# Helical minibinder against a CGGC domain protein: reading the interface residue by residue

The target is a CGGC domain protein from bacteria, and the site poses a mixed chemical problem. Cysteine-containing loops sit beside a proline-rich loop, and next to them a short helix shows an aromatic, an arginine and some polar side chains. A binder has to cover greasy, uneven ground without stranding charge on it, yet still satisfy the polar groups around the edge.

Target sequence: MSKLVVVIQCDIVTKRCSGYACMNTFVNRKDTFADYPPDTRFLMMTCGCCCGAGLSAKLENLAKKLKKYGDAKENVTIHFASCIVSDSYHRPPCPFRNYMAQIIERKGYPLVHGTYISRMTEEKRKQGTYHAL

Starting binder, a 66-residue helical minibinder: DRRLERYEELKEKIKERYSRNADKYDDFFKAYAKSALFRLDAAINNPSKISDTYIEAAEEVLERFD

The predicted pose of the binder on its target:
């Protein structure tokens, strides 16, 4: 079974965000998606709520569906969308990003912070402080 | 213990800040505050759910009310 990239967006942001930039960046294998094979599959979901229970429930459902359809958790890489992890002119990063990262890690998924790469993310990468978990 | 005391302190501070000026906060801050209060309260009633990373998140929420 081919790799699956799962992008998690902020639940609040998706009330106004179409998700187009995240999808387009993936389709063009740009930024954080550069090394994925051409047959890599794509799924978008929201974090569900800020307390972590929504994310936990969604990841449990994902694990059940992967098993039902003969897929494997080992094929999955999760990305936090840039709306969660990037400092932007219009909104600072999600305050729960580190807590949610621990939930994802405990569920057994690798996590990459970001979809499209911001200038601030590039500076942290050069300094060795930014990388996928 | 210290982590439980910190949870109780954060809960009371966020609750006070939110109730004082709820109408001036946007949907993000309202969601952050309500979720933090819910999670902090649940952990106070079940200390095995206390998390250092959630303490850090709640501290960041509190700072954003300024």
């Amino acid at each position: 079974m081919s790799k699956l990239v799962v992008v998690i967006q902020c639940d609040i942001v998706t009330k106004r965000c179409s998700g187009y930039a995240c999808m387009n960046t993936f389709v063009n294998r740009k930024d954080t998606f550069a090394d994925y094979p051409p047959d890599t599959r794509f799924l978008m979901m929201t974090c569900g709520c800020c307390c972590g229970a929504g994310l936990s429930a969604k990841l449990e459902n994902l694990a059940k569906k992967l098993k039902k359809y003969g897929d494997a958790k080992e094929n999955v890489t999760i990305h936090f969308a840039s709306c969660i992890v990037s400092d932007s002119y219009h909104r600072p990063p999600c305050p729960f990003r580190n807590y949610m990262a621990q939930i994802i890690e405990r569920k057994g998924y690798p996590l990459v912070h970001g979809t499209y790469i911001s200038r601030m993310t590039e500076e942290k990468r050069k300094q060795g402080t930014y990388h996928a978990l | 213990d210290r982590r439980l005391e910190r949870y109780e302190e954060l809960k009371e501070k966020i609750k006070e800040r939110y109730s004082r000026n709820a109408d001036k906060y946007d949907d993000f801050f309202k969601a952050y505050a309500k979720s933090a209060l819910f999670r902090l309260d649940a952990a106070i009633n079940n200390p095995s759910k206390i998390s250092d990373t959630y303490i850090e998140a709640a501290e960041e929420v509190l700072e954003r009310f300024d």

Everything below is computed, structures and outcomes alike: a model's scoring of its own predicted interface, not a lab assay, sorts better from worse. "The reference" means the best design so far, and each variant is built on it.

## What the starting helices touch

Two binder helices do the work. On helix 2, Phe28 and Ala31 meet target Ile12, Tyr32 lies against target Cys50, Pro95 and Phe96, Ser35 and Phe38 reach the cysteine loop, and Arg39 hydrogen-bonds to target Tyr99. On helix 3, Thr53 and Tyr54 cover the Asn98/Tyr99 side and Ala57 and Val61 contact Phe96. Glu60 forms a salt bridge with target Arg97, while Arg64 hydrogen-bonds to the backbone of target Pro93 but sits near Arg97, a like charge.

## The cysteine loop and the Arg97 corner

On this prediction, S35I + E60R + R64Y would make binding much weaker. Ile35 adds Cys49 to the cysteines Ser35 already touches, and Tyr64 keeps Arg64's contacts with Pro92, Pro95 and the Pro93 backbone. Arg60 still touches Pro95, but the salt bridge to Arg97 is replaced by a like charge, probably a real cost. The reference stays.

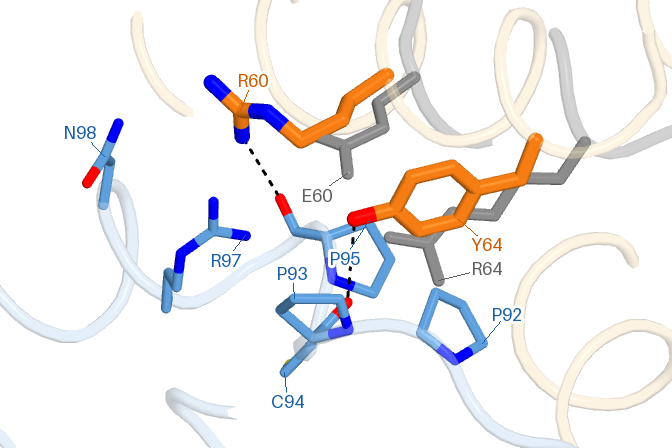
Close-up of R64Y and E60R near target Pro92, Pro95 and Arg97, with the old side chains in gray, the new ones in orange and the target's residues in blue. In every panel, a dashed line is a polar contact in that particular model; the description keeps to bonds found in a majority of the models.

With Y32F + E60Q + R64Y in place, the binder appears to underperform the reference. Phe32 gains contacts with target Pro92 and Cys94, and Tyr64 adds Tyr130 and a backbone hydrogen bond with Ala132. Gln60 keeps Pro95 but, being neutral, cannot hold the salt bridge to Arg97, which may outweigh those gains. Nothing carries forward.

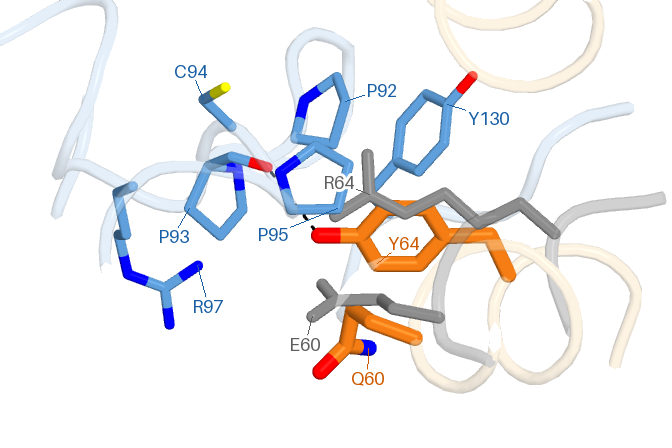
Close-up of R64Y and E60Q beside target Pro92, Pro95, Arg97 and Tyr130.

Due to S35G + R39L + R64Y, the interaction is predicted to be undermined. Gly35 has almost nothing left to offer Cys50 and Cys51. Leu39 swaps Arg39's hydrogen bond to Tyr99 for contacts with Cys51, Phe96 and Tyr99, and Tyr64 again matches Arg64's contacts. Tyr54 and Val61 both lose Phe96, but the contacts don't show which edit is to blame. The reference is unchanged.

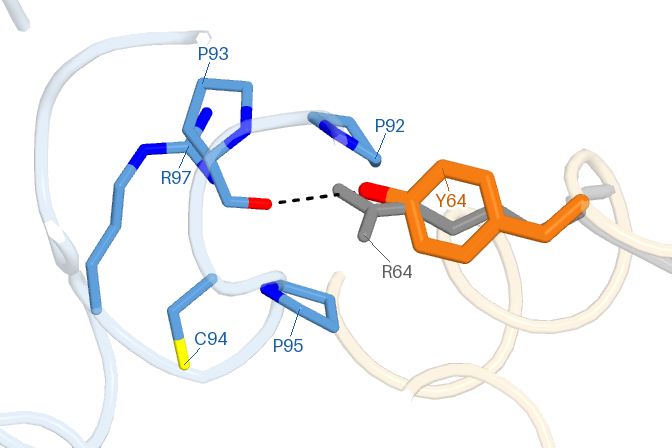
Close-up of R64Y against target Pro92, Pro93, Pro95 and Arg97.

## Across both helices, from Ile12 to Tyr99

Predicted engagement of the target by the A31H + Y32E + F38I + A57L variant wanes sharply. No trustworthy docked structure comes out, so there are no new contacts to read. In the reference, Ala31 touches Ile12, Tyr32 covers Cys50, Pro95 and Phe96, Phe38 meets Cys51 and Ala57 meets Phe96. Putting a charged Glu32 where an aromatic ring faces proline and phenylalanine is a plausible part of the trouble. All four edits are dropped.

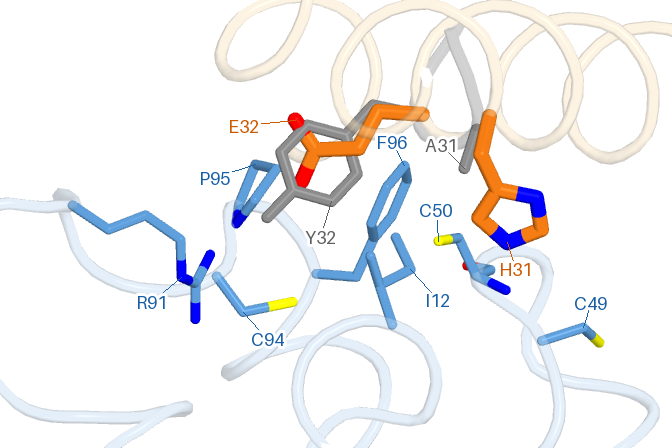
Close-up of Y32E and A31H, with the variant laid onto the earlier design's pose, near target Ile12, Cys50, Pro95 and Phe96.

Variant S35G + S51P + Y54I on the binder; predicted affinity is about matched to the reference. Gly35 makes only marginal contact with Cys51 and Phe96, Pro51 stays on Tyr99 as Ser51 did, and Ile54 keeps Tyr99 but gives up Phe96. Arg39 moves its hydrogen bond from Tyr99 to the backbone of Cys51. These small losses and gains may simply offset each other. With no clear gain, the reference stays.

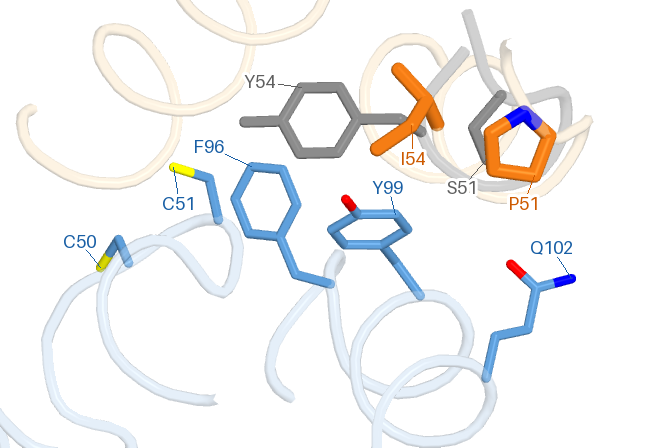
Close-up of Y54I and S51P around target Phe96, Tyr99 and Gln102.

Once S35L + T53Y + R64F is in the sequence, predicted affinity is far lower. Tyr53 retains Thr53's contacts with Asn98, Tyr99 and Gln102, including the Gln102 hydrogen bond. Leu35 trades Cys51 for Phe96. Phe64 touches only Pro92, and with no polar group on its side chain it cannot replace the hydrogen bond to the Pro93 backbone, a likely contributor. The whole binder also shifts on the target, so blame stays shared. The edits are discarded.

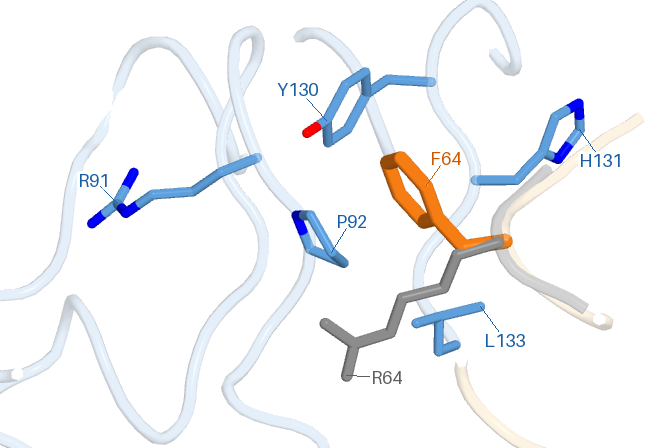
Close-up of R64F, with the old binder laid onto the new pose, near target Arg91, Pro92 and Tyr130.

## The Ile12 edge, the Tyr99 face and the proline loop

On this prediction, F28H + Y54I + R64Y + F65L would make binding stronger. His28 keeps Ile12 and Arg91 but lets go of Val13, Ile54 keeps only Tyr99, and position 65 has no steady contact before or after. Tyr64 holds Pro92, Pro95 and the Pro93 backbone hydrogen bond while removing Arg64's positive charge from beside Arg97, which may help. No variant isolates that effect. All four edits carry forward into a new reference.

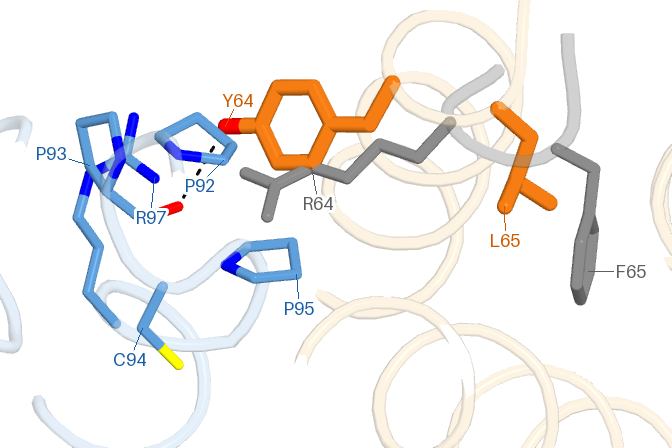
Close-up of R64Y and F65L by target Pro92, Pro93, Pro95 and Arg97.

With Y25S + A36N + I54H in place, the binder appears to underperform the reference by a wide margin. Again the model settles on no reliable pose. Beforehand, Tyr25 touches target Leu133, Ala36 grazes Phe96 and Ile54 sits on Tyr99. All three replacements are more polar than what they replace, which may suit those neighbours poorly. The reference stands.

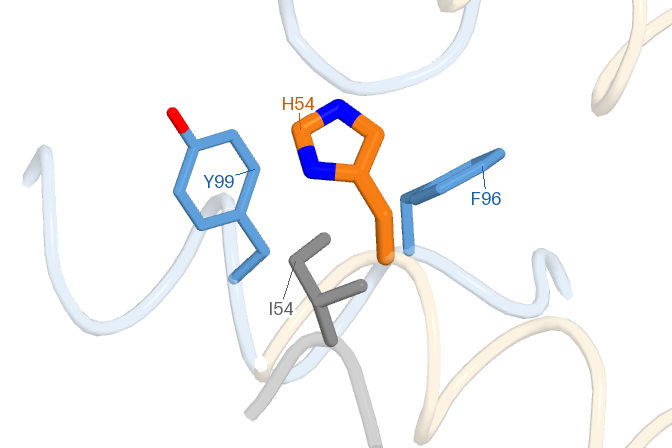
Close-up of I54H beside target Phe96 and Tyr99.

Due to Y7F + Y32W + T53A, the interaction is predicted to be essentially undisturbed. Position 7 has no steady contact either way. The larger Trp32 spreads over Arg91, Pro92, Cys94, Pro95 and Phe96 but loses Cys50. Ala53 loses Thr53's hydrogen bond to Gln102, though Ser51 forms one there instead. That exchange may explain the near tie. None of the edits is kept.

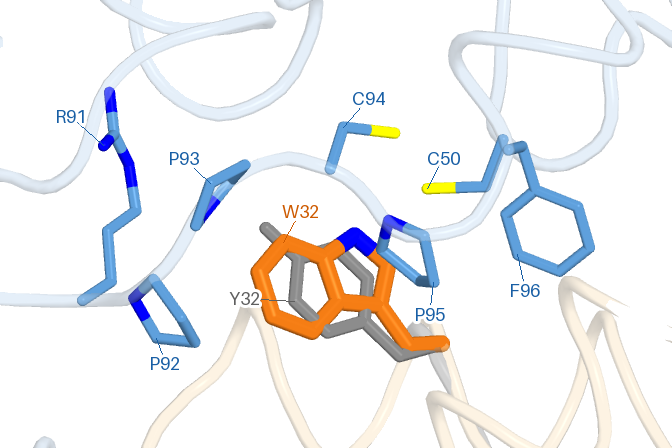
Close-up of Y32W over target Cys50, Pro92, Pro95 and Phe96.

Predicted engagement of the target by the A31S + R39L + T53A variant intensifies. Ser31 remains a marginal neighbour of Ile12 and Cys50, and Ala53 narrows to Tyr99 alone. Leu39 gives up Arg39's hydrogen bond to the Cys51 backbone but touches Cys51, Phe96 and Tyr99, where a nonpolar side chain plausibly suits the surroundings better. Tyr32 and Val61 also regain Phe96. The three edits join the reference together, so credit is shared.

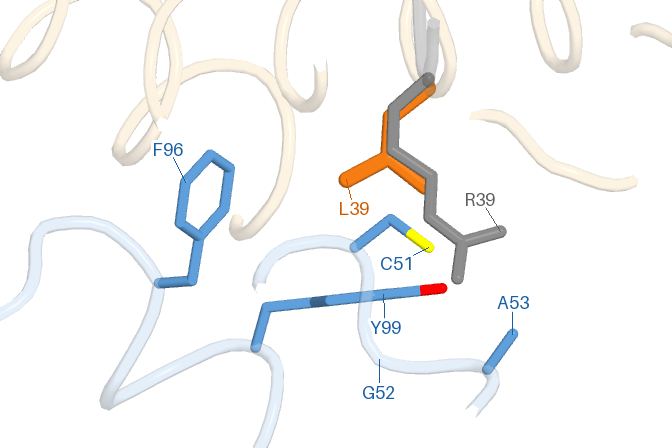
Close-up of R39L near target Cys51, Phe96 and Tyr99.

## Around Phe96 and the cysteines

Variant H28E + A36K + L39I on the binder; predicted affinity is greatly decreased relative to the reference. Glu28 leaves Ile12, Val13 and Arg91 for His90. Lys36 reaches Ile12, Cys50, Pro95 and Phe96, and Ile39 loses Tyr99. The binder shifts, and Tyr32 loses Cys50, Pro95 and Phe96. A long, charged lysine among mostly nonpolar neighbours is a reasonable suspect. The reference stays.

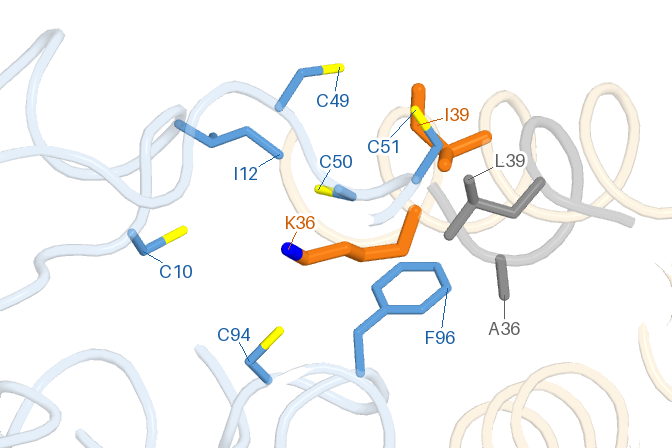
Close-up of L39I and A36K, with the old binder laid onto the new pose, around target Ile12, Cys50, Cys51 and Phe96.

Once I54L + A57I + E63P is in the sequence, predicted affinity is far lower. Leu54 loses Tyr99, while Ile57 reaches both Phe96 and Tyr99. Position 63 touches nothing steadily, but Tyr64 beside it loses its hydrogen bond to the Pro93 backbone. The bulkier Ile57 may be crowding out its neighbours, though the edits are not separated. None is adopted.

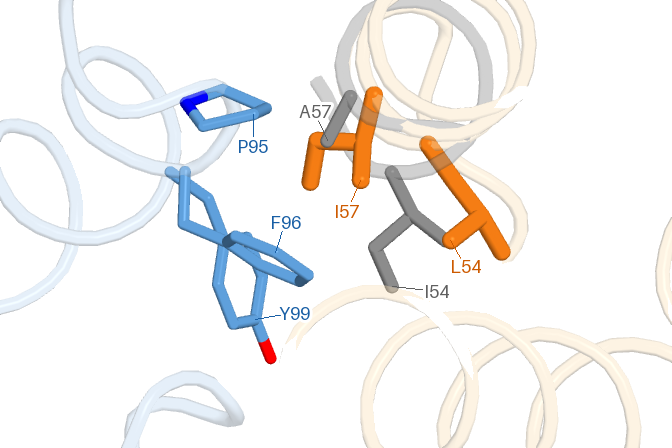
Close-up of A57I and I54L against target Pro95, Phe96 and Tyr99.

On this prediction, S35E + A36P + S51T + Y64F would make binding much weaker. The pose is too uncertain to interpret. What is at stake is Ser35 on Cys50, Cys51 and Phe96, Ala36 on Phe96, Ser51's slight contact with Gln102, and Tyr64's hydrogen bond to the Pro93 backbone. Phe64 lacks the hydroxyl needed for that last one, which may be part of the loss. The reference is untouched.

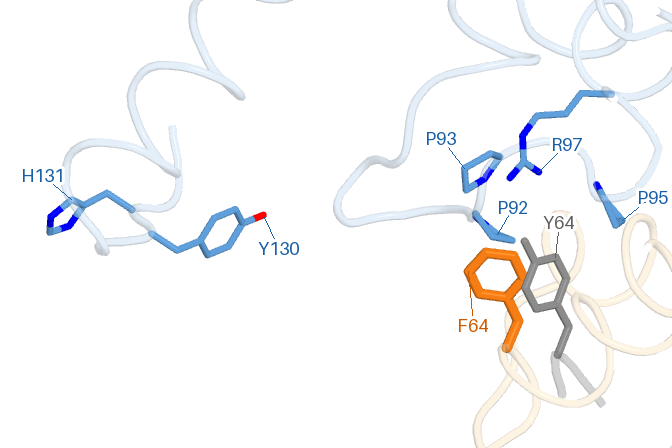
Close-up of Y64F by target Pro92, Pro93, Pro95 and Tyr130.

With K24V + S35D + V61A in place, the binder appears to fall far behind the reference. Asp35 gains hydrogen bonds to the backbones of Cys50 and Cys51, yet loses Phe96. Ala61 also loses Phe96, keeping only Pro95, and Val24 drops a faint contact with Leu133. Less nonpolar cover over Phe96 is the likeliest reading. The edits are set aside.

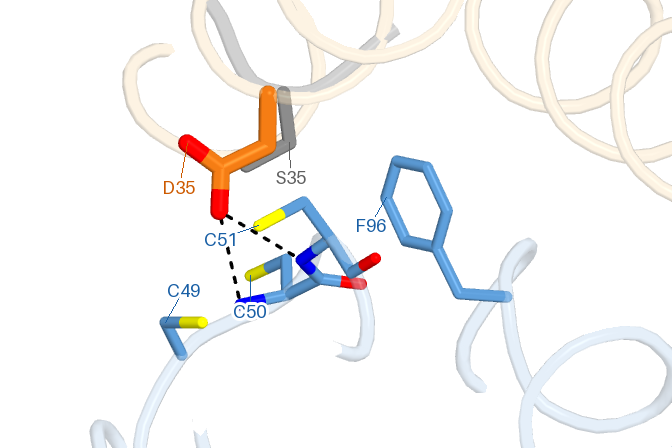
Close-up of S35D at target Cys50, Cys51 and Phe96.

## The proline loop and the helix behind it

Due to F29L + Y32V + I54Y + E56L, the interaction is predicted to be badly undermined. Leu29 loses Pro92, Val32 keeps Pro95 but not Cys50 or Phe96, Tyr54 no longer meets Tyr99, and Leu56 drops a faint touch on Asn98. Val32 is much smaller than tyrosine and probably leaves ground uncovered. The reference holds.

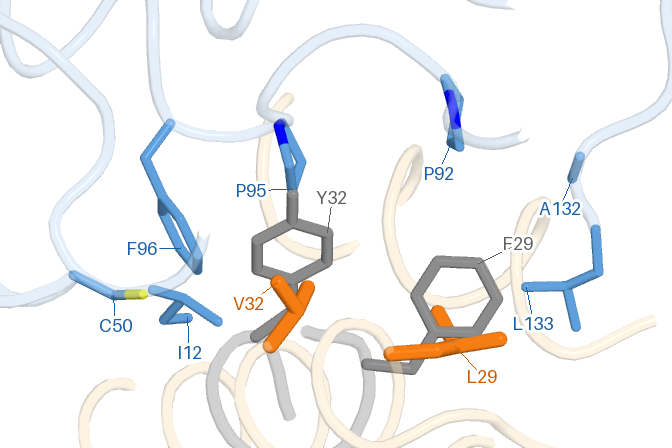
Close-up of Y32V and F29L near target Cys50, Pro92, Pro95 and Phe96.

Predicted engagement of the target by the S35M + E63N + Y64W variant wanes severely. Met35 keeps Cys50 and Phe96 but loses Cys51, and Asn63 is as idle as Glu63. Trp64 retains only Pro92, losing Pro95 and the hydrogen bonds involving Pro93 and Ala132. Its larger ring system may not fit where tyrosine does. Nothing is carried over.

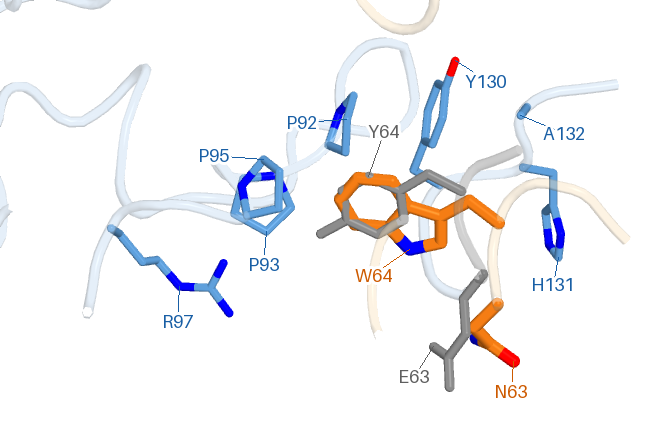
Close-up of Y64W and E63N around target Pro92, Pro93, Pro95 and Ala132.

Variant D27F + L39F + A57V + E60S on the binder; predicted affinity is far below that of the reference. Phe27 gains Ile12 and Lys15, Phe39 loses Cys51, and Val57 stays on Phe96. Ser60 keeps Pro95 but, being uncharged, loses the salt bridge to Arg97, a probable cost. The reference remains as it was.

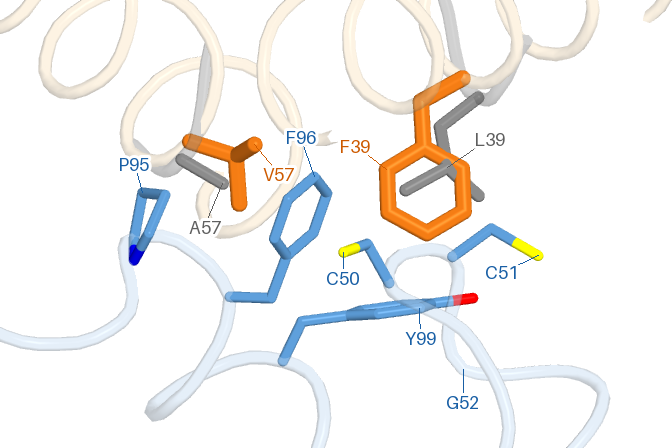
Close-up of L39F and A57V beside target Cys51, Phe96 and Tyr99.

The overall best is therefore the start plus F28H, A31S, R39L, T53A, Y54I, R64Y and F65L, predicted to bind far better than the starting design.

Final binder: DRRLERYEELKEKIKERYSRNADKYDDHFKSYAKSALFLLDAAINNPSKISDAIIEAAEEVLEYLD

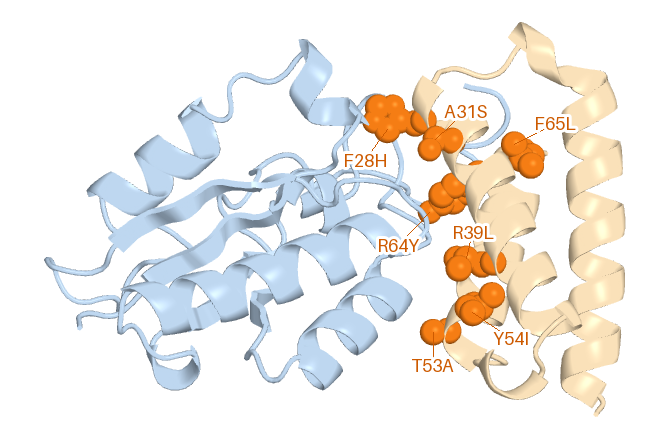
The whole final complex, with the target in pale blue, the binder in pale orange and the side chains that differ from the start as orange spheres.

## What this target wants from a binder

The predictions favor a snug, mostly nonpolar surface around target Phe96, with polar contacts kept for the rim. Since edits always arrive in groups, these are tendencies rather than isolated effects.

At position 32, keep a large aromatic: Tyr serves well and Trp roughly ties in company, while the variants with Glu or Val fare far worse. Leu39 suits Cys51, Phe96 and Tyr99, and variants replacing it with Ile or Phe fall well behind. Val61 and Phe29 look worth keeping, on thinner evidence.

Small residues matter where the helices come close. Ser35 is the safest choice; Gly gives one tie and one loss, and every variant with a larger or acidic residue there does much worse. Ala36 and Ala57 likewise appear best left small. Position 53 accepts Thr or Ala, and Ile54 is favored on Tyr99, although Tyr works in the starting design.

At the rim, keep Glu60 for target Arg97: its Arg, Gln and Ser variants all lose the salt bridge and all score lower. Tyr64 pairs an aromatic ring with a hydrogen bond to the Pro93 backbone, and neither Phe nor Trp replaces it successfully in the combinations tried. Avoid positive charge facing Arg97, charged side chains against Phe96, and proline within the binding helices.